Client: The target is large ribosomal subunit protein bL17 from Mycoplasmopsis pulmonis.

Target sequence: MANPTQLYRRNSTWRKNVLRSLSTEIIVNGKITTTLTRAKELRKVVDKLITKGKKNTLASRRLAAASMRKIKTKDGTDALKYLFDTLAPKYKNRNGGYTRIIKLPPRQGDNTKMAIIELV

Starting minibinder: SSYELFLILYEQAKYVTSEEYRKLGNRKGLEKFRDFLKKVKEDYPEIAESIQIFIEQVEEILSQ

Consultant: Every structure and binding effect here is predicted by computation, not measured in a laboratory.

Client: The first round mutates the binder with Lys14Arg + Ser50Glu + Phe54Leu. Lys14 forms a salt bridge with target Glu118 near Arg100, Ser50 hydrogen-bonds to target Lys103's backbone, and Phe54 rests against target Ile102. Does this improve predicted binding, or is it a liability?

Consultant: It's a predicted liability, and the variant has no reliable placement. Glutamate may be too long to replace serine's backbone bond, though any of the three could be responsible. The starting design remains the template, our best so far.

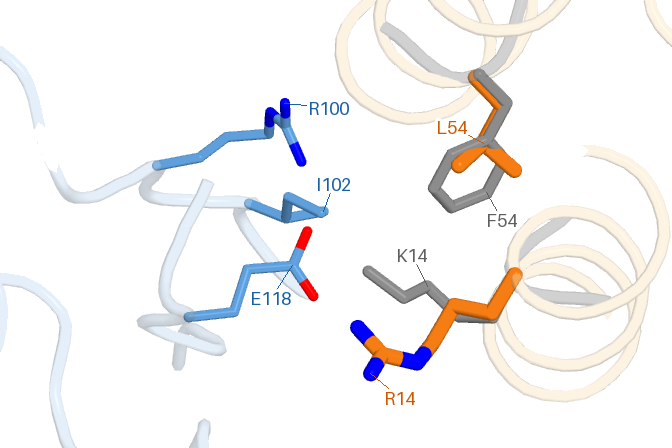
Lys14Arg and Phe54Leu overlaid on the template's pose near target Arg100, Ile102 and Glu118, with old side chains gray, new ones orange and target residues blue. Here and below, any dashes link polar atoms that lie close in one sampled model; a bond that most other predictions lack is treated as absent in the text.

Client: Loop residue Asn26 has no steady target contact, and Gln57 in helix 4 grazes target Arg100 and Glu118. If we make Asn26Asp + Gln57Met, do we lose affinity?

Consultant: No, we're predicted to gain it, so this becomes the template. Met57 lies against target Arg100, plausibly covering the greasy part of its side chain, while Asp26 makes no lasting contact. Binder Glu60 gains a salt bridge to target Arg94, Lys14 nestles against Glu118, and Tyr10 trades packing for a hydrogen bond with target Lys31. Neither mutation is tested alone.

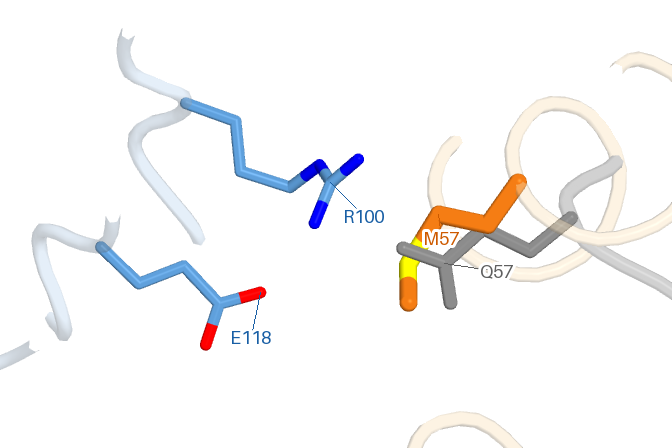
Gln57Met beside target Arg100 and Glu118.

Client: Phe6 in helix 1 covers target Ile102, Leu104 and Pro105, Glu49 salt-bridges target Lys103, and Met57 meets target Arg100. Is binding lower or higher after Phe6Met + Glu49Lys + Met57Leu?

Consultant: Much lower in the prediction, with no dependable bound arrangement. Likely reasons are the lost aromatic ring and a positive charge now facing target Lys103.

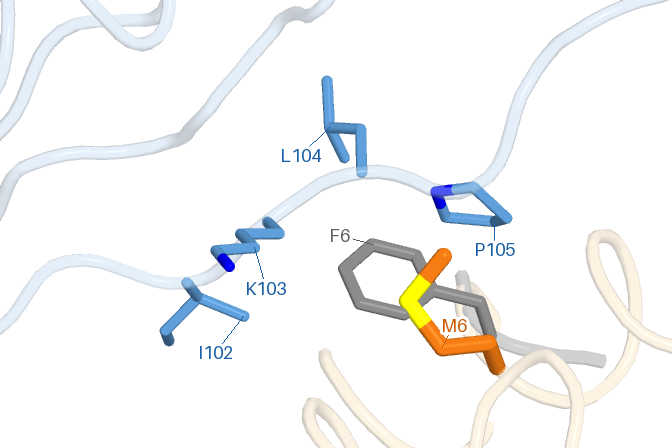
Phe6Met overlaid on the template's pose, with target Ile102 through Pro105.

Client: Tyr3 lies against target Pro105 and Arg107, while Phe6 and Phe54 share target Ile102. Would you keep the Tyr3Met + Phe6Tyr + Phe54Trp variant or drop it?

Consultant: Drop it; predicted binding suffers badly, and its position is uncertain. Two sites stay aromatic, but an added hydroxyl or larger ring may not fit, and position 3 loses its ring altogether.

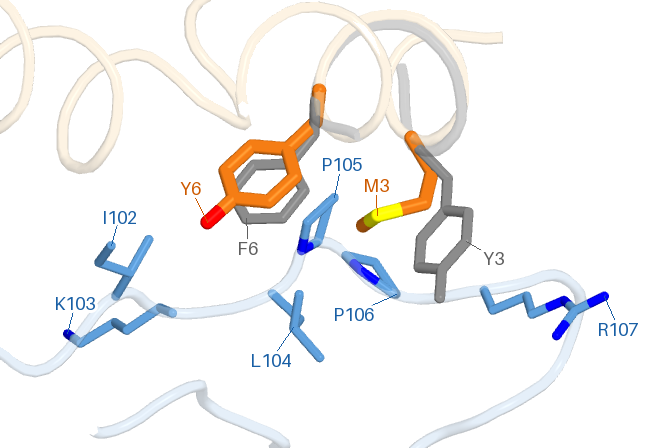
Phe6Tyr and Tyr3Met overlaid on the template's pose, along target Ile102 through Arg107.

Client: Those same rings, spanning target Ile102 to Arg107, now get Tyr3Phe + Phe6Gln + Phe54Arg. Give me a call: keep, cut, or indifferent?

Consultant: Cut; modelled binding worsens sharply, with no trustworthy complex. Polar glutamine and charged arginine probably make poor partners for nonpolar Ile102 on the target. Their presence prevents a verdict on the milder Tyr3Phe.

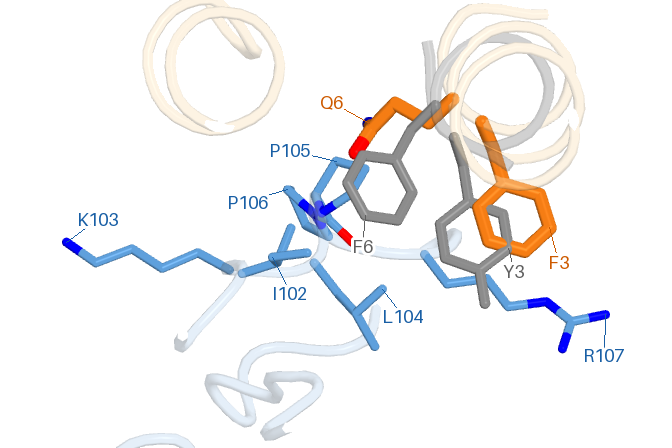
Phe6Gln and Tyr3Phe overlaid on the template's pose, along target Ile102 through Arg107.

Client: Tyr3, Phe6 and loop residue Ile47 all touch target Pro105. Claim: Tyr3Leu + Phe6Lys + Ile47Ala binds better than the template. Agree or disagree?

Consultant: Disagree; it's predicted to bind far worse and can't be placed reliably. The mutations presumably strip nonpolar cover from that proline while bringing a charge onto a greasy patch.

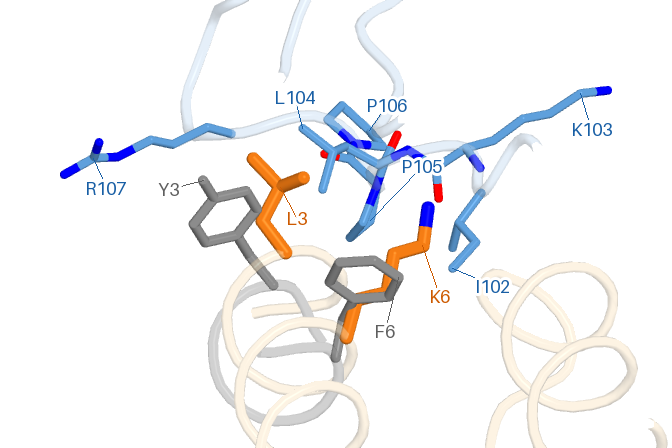
Phe6Lys and Tyr3Leu overlaid on the template's pose, near target Ile102 through Arg107.

Client: Glu4 and Asp43 have no steady target partners, whereas Ser50 bonds to target Lys103's backbone. Does Glu4Asp + Asp43Asn + Ser50Asp improve binding, or is it a liability?

Consultant: It's a major predicted liability, leaving the binding mode unresolved. I suspect Ser50Asp, the only mutation at a contact: aspartate normally cannot donate a hydrogen bond as serine does, and is costly to bury.

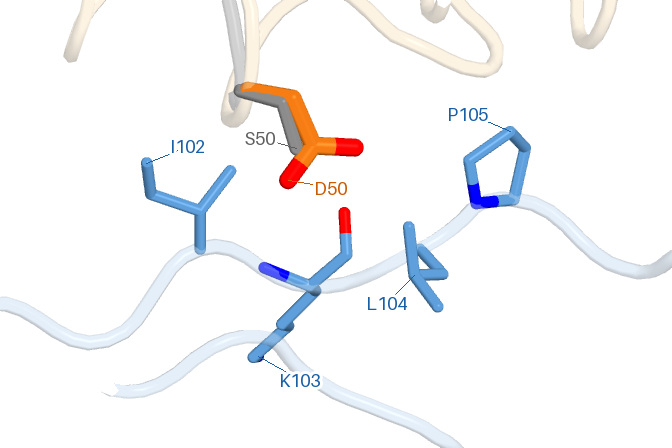
Ser50Asp overlaid on the template's pose, beside target Ile102 through Pro105.

Client: Phe6 covers target Ile102, Leu104 and Pro105, with Ile47 also on the proline and Phe54 on the isoleucine. If we make Phe6Leu + Ile47Val + Phe54Thr, do we lose affinity?

Consultant: Yes, predicted affinity falls steeply, and no convincing pose emerges. All three side chains shrink, which suggests that filling the space matters as well as being nonpolar.

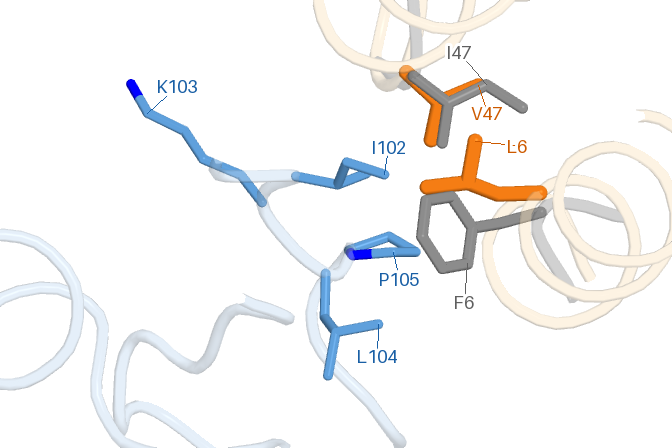
Phe6Leu and Ile47Val overlaid on the template's pose, near target Ile102 through Pro105.

Client: Lys14 pairs with target Glu118, Ile47 touches target Pro105, and Ile53 leans on target Ile102. Is binding lower or higher after Lys14Asn + Ile47Ala + Ile53Ala?

Consultant: Far lower, as computed, and the placement is doubtful. Asparagine cannot form the salt bridge, and the alanines probably leave gaps, but these effects can't be separated.

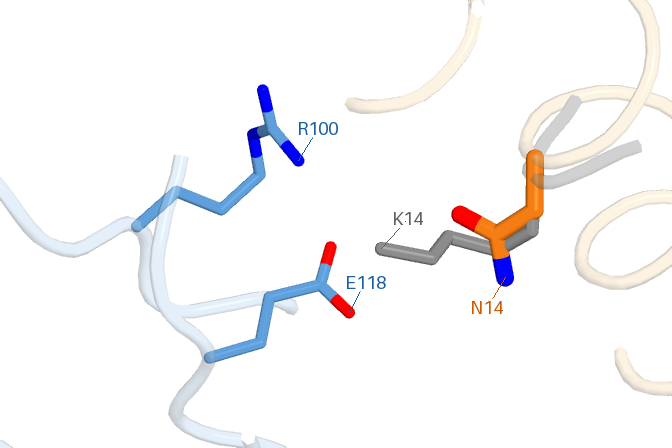
Lys14Asn with target Arg100 and Glu118.

Client: In helix 1, Ser2 brushes target Pro105, while Leu7 and Gln12 lack steady target contacts. Would you keep Ser2Ile + Leu7Met + Gln12Lys or drop it?

Consultant: Keep it; predicted binding improves, giving a new template. Ile2 still only brushes the proline, Met7 lightly reaches target Leu104 and Ile116, and Lys12 finds no partner. Binder Glu11 gains a salt bridge to target Lys31, while Glu60 loses its bridge to target Arg94. A slightly wider nonpolar rim may contribute.

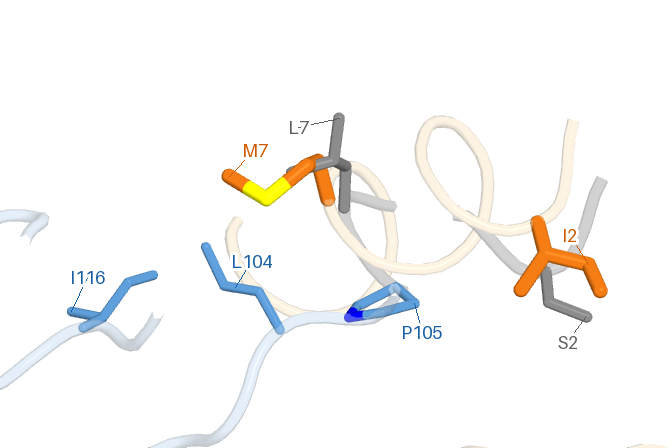
Ser2Ile and Leu7Met with target Leu104, Pro105 and Ile116.

Client: Lys39, Glu46 and Ser63 make no lasting contact with the target. Your call on Lys39Arg + Glu46Gln + Ser63Ala: keep, cut, or indifferent?

Consultant: Indifferent; predicted binding is about flat, so the template stands. The replacements don't engage the target either, which fits mild changes outside the interface.

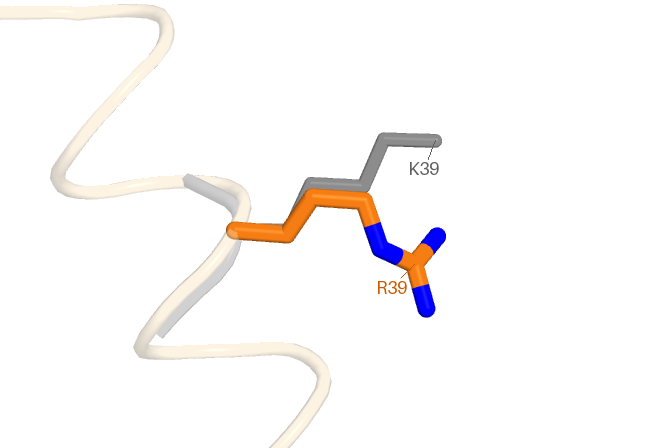
Lys39Arg, with no target residue near enough to draw.

Client: Tyr10 sits against target Ile102, Ile116 and Glu118, hydrogen-bonding to the last. Glu49 and Ser50 hold target Lys103. Claim: Tyr10Asp + Glu49Gln + Ser50Leu beats the template. Agree or disagree?

Consultant: Disagree; it's expected to bind much worse, with no credible docking. Aspartate removes the ring and may repel target Glu118, while the other mutations remove the charge and hydroxyl that hold Lys103.

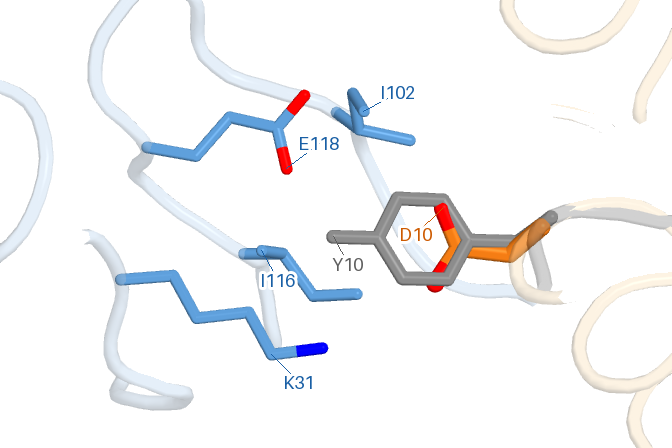
Tyr10Asp overlaid on the template's pose, with target Lys31, Ile102, Ile116 and Glu118.

Client: Glu4, Phe36 and Ile61, in helices 1, 3 and 4, have no steady target contacts. Does Glu4Asp + Phe36Glu + Ile61Ala improve binding, or is it a liability?

Consultant: It improves predicted binding and becomes the template. None of the new residues engages the target, so contacts don't explain the gain. Glu4Asp is tolerated here, which adds to my suspicion of Ser50Asp earlier.

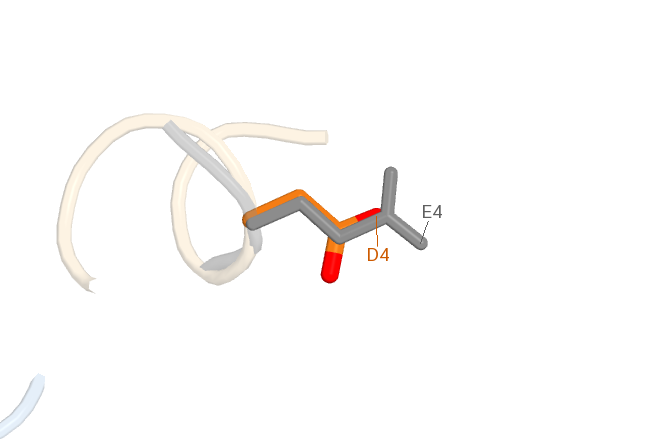
Glu4Asp, with no target residue within drawing range.

Client: Tyr3 meets target Pro105 and Arg107, Ser50 the backbone of target Lys103, and Met57 target Arg100. If we make Tyr3Asp + Ser50Gln + Met57Thr, do we lose affinity?

Consultant: Yes, modelled affinity drops heavily, and the pose is unreliable. Any attraction between aspartate and target Arg107 apparently can't offset the lost packing and a bulkier residue at position 50.

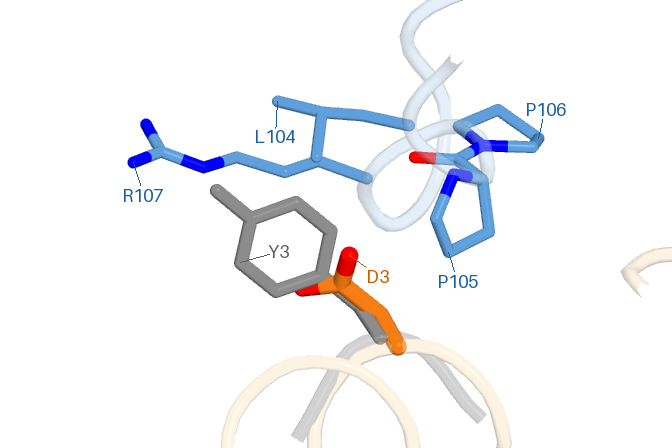
Tyr3Asp overlaid on the template's pose, beside target Leu104 through Arg107.

Client: Asp35 in helix 3 and Glu46 in a loop have no regular target partners. Is binding lower or higher after Asp35Glu + Glu46Gln?

Consultant: Neither; it's predicted to be essentially the same, and we retain the template. Both positions still lack contacts, and Glu46Gln has now appeared in two neutral variants.

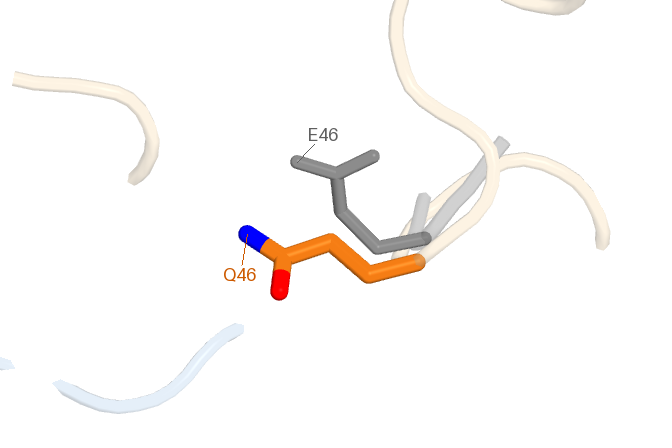
Glu46Gln, with no target residue close enough to show.

Client: Ala13, Lys23 and Asp43, in helices 1, 2 and 3, also lack steady target contacts. Would you keep Ala13Val + Lys23Ala + Asp43Lys or drop it?

Consultant: Keep it; computed binding improves, and it takes over as the template. The new residues stay out of the interface, but binder Ile53 shifts from target Ile102 to Arg100. The helices may settle differently, though the contacts offer no clear cause.

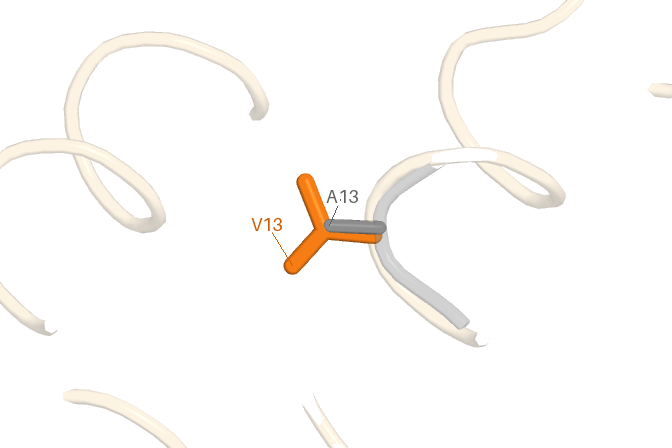
Ala13Val, with no target residue near enough to appear.

Client: Ile2 skims target Pro105, Tyr3 lies on target Pro105 and Arg107, and Ile53 rests on target Arg100. Give me a call on Ile2Phe + Tyr3Trp + Ile53Thr: keep, cut, or indifferent?

Consultant: Cut; predicted binding worsens greatly. Yet Phe2 and Thr53 retain their predecessors' partners, and Trp3 adds target Leu104. Binder Phe6 also reaches target Ile116, Tyr10 bonds to target Lys31, and Glu60 pairs with target Arg94 again. These contacts don't explain the loss, although threonine might weaken the nonpolar packing or its helix.

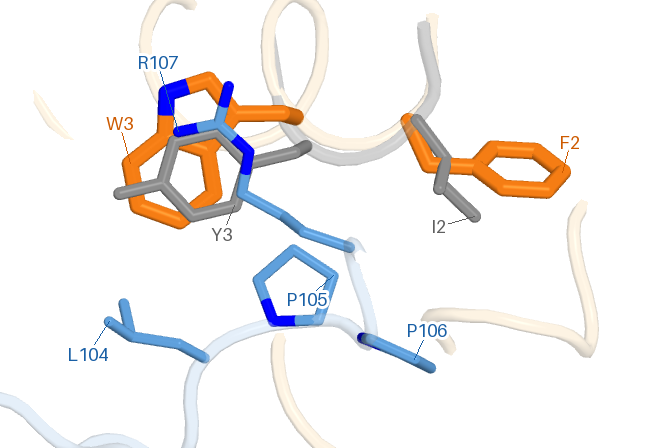
Tyr3Trp and Ile2Phe with target Leu104 through Arg107.

Client: Which design is best overall?

Consultant: The template that incorporates Ala13Val + Lys23Ala + Asp43Lys on top of the earlier gains. It's predicted to bind far better than the start, with a confidently modelled interface.

Its sequence: SIYDLFMILYEKVKYVTSEEYRALGDRKGLEKFRDELKKVKEKYPEIAESIQIFIEMVEEALSQ

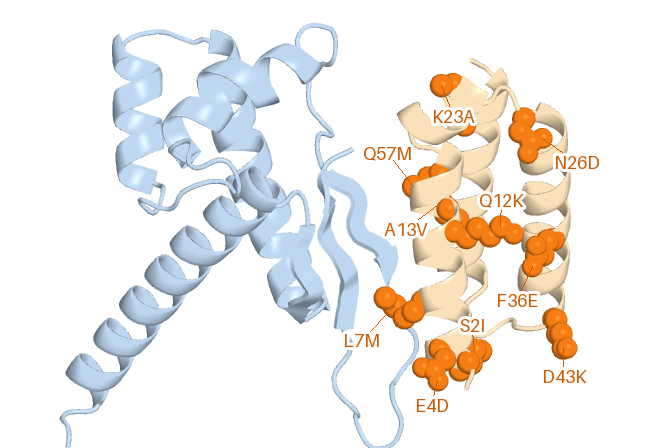
The final complex, with the target pale blue, the binder pale orange and side chains that differ from the start as orange spheres.

Client: What does this target want from a binder?

Consultant: The predictions favor a fitted nonpolar surface over the target's strand and loop from Arg100 to Arg107. That means aromatic Tyr3 against target Pro105 and Arg107, Phe6 over Ile102, Leu104 and Pro105, and Phe54 on Ile102. Ile47 adds cover for the proline, and hydrophobic Ile53 and Met57 flank target Arg100.

They also favor matched polar partners: Tyr10 covering target Ile102 and Ile116 while bonding to Glu118, positive Lys14 for that same glutamate, negative Glu49 for target Lys103, and small Ser50 for its backbone.

Avoid shrinking the nonpolar anchors, putting charges in their place, reversing the charge at 49 or enlarging 50, and don't assume bigger rings help. Because mutations come in groups, these preferences are inferences. Every predicted gain preserves the original anchors and changes only the rim or positions beyond it.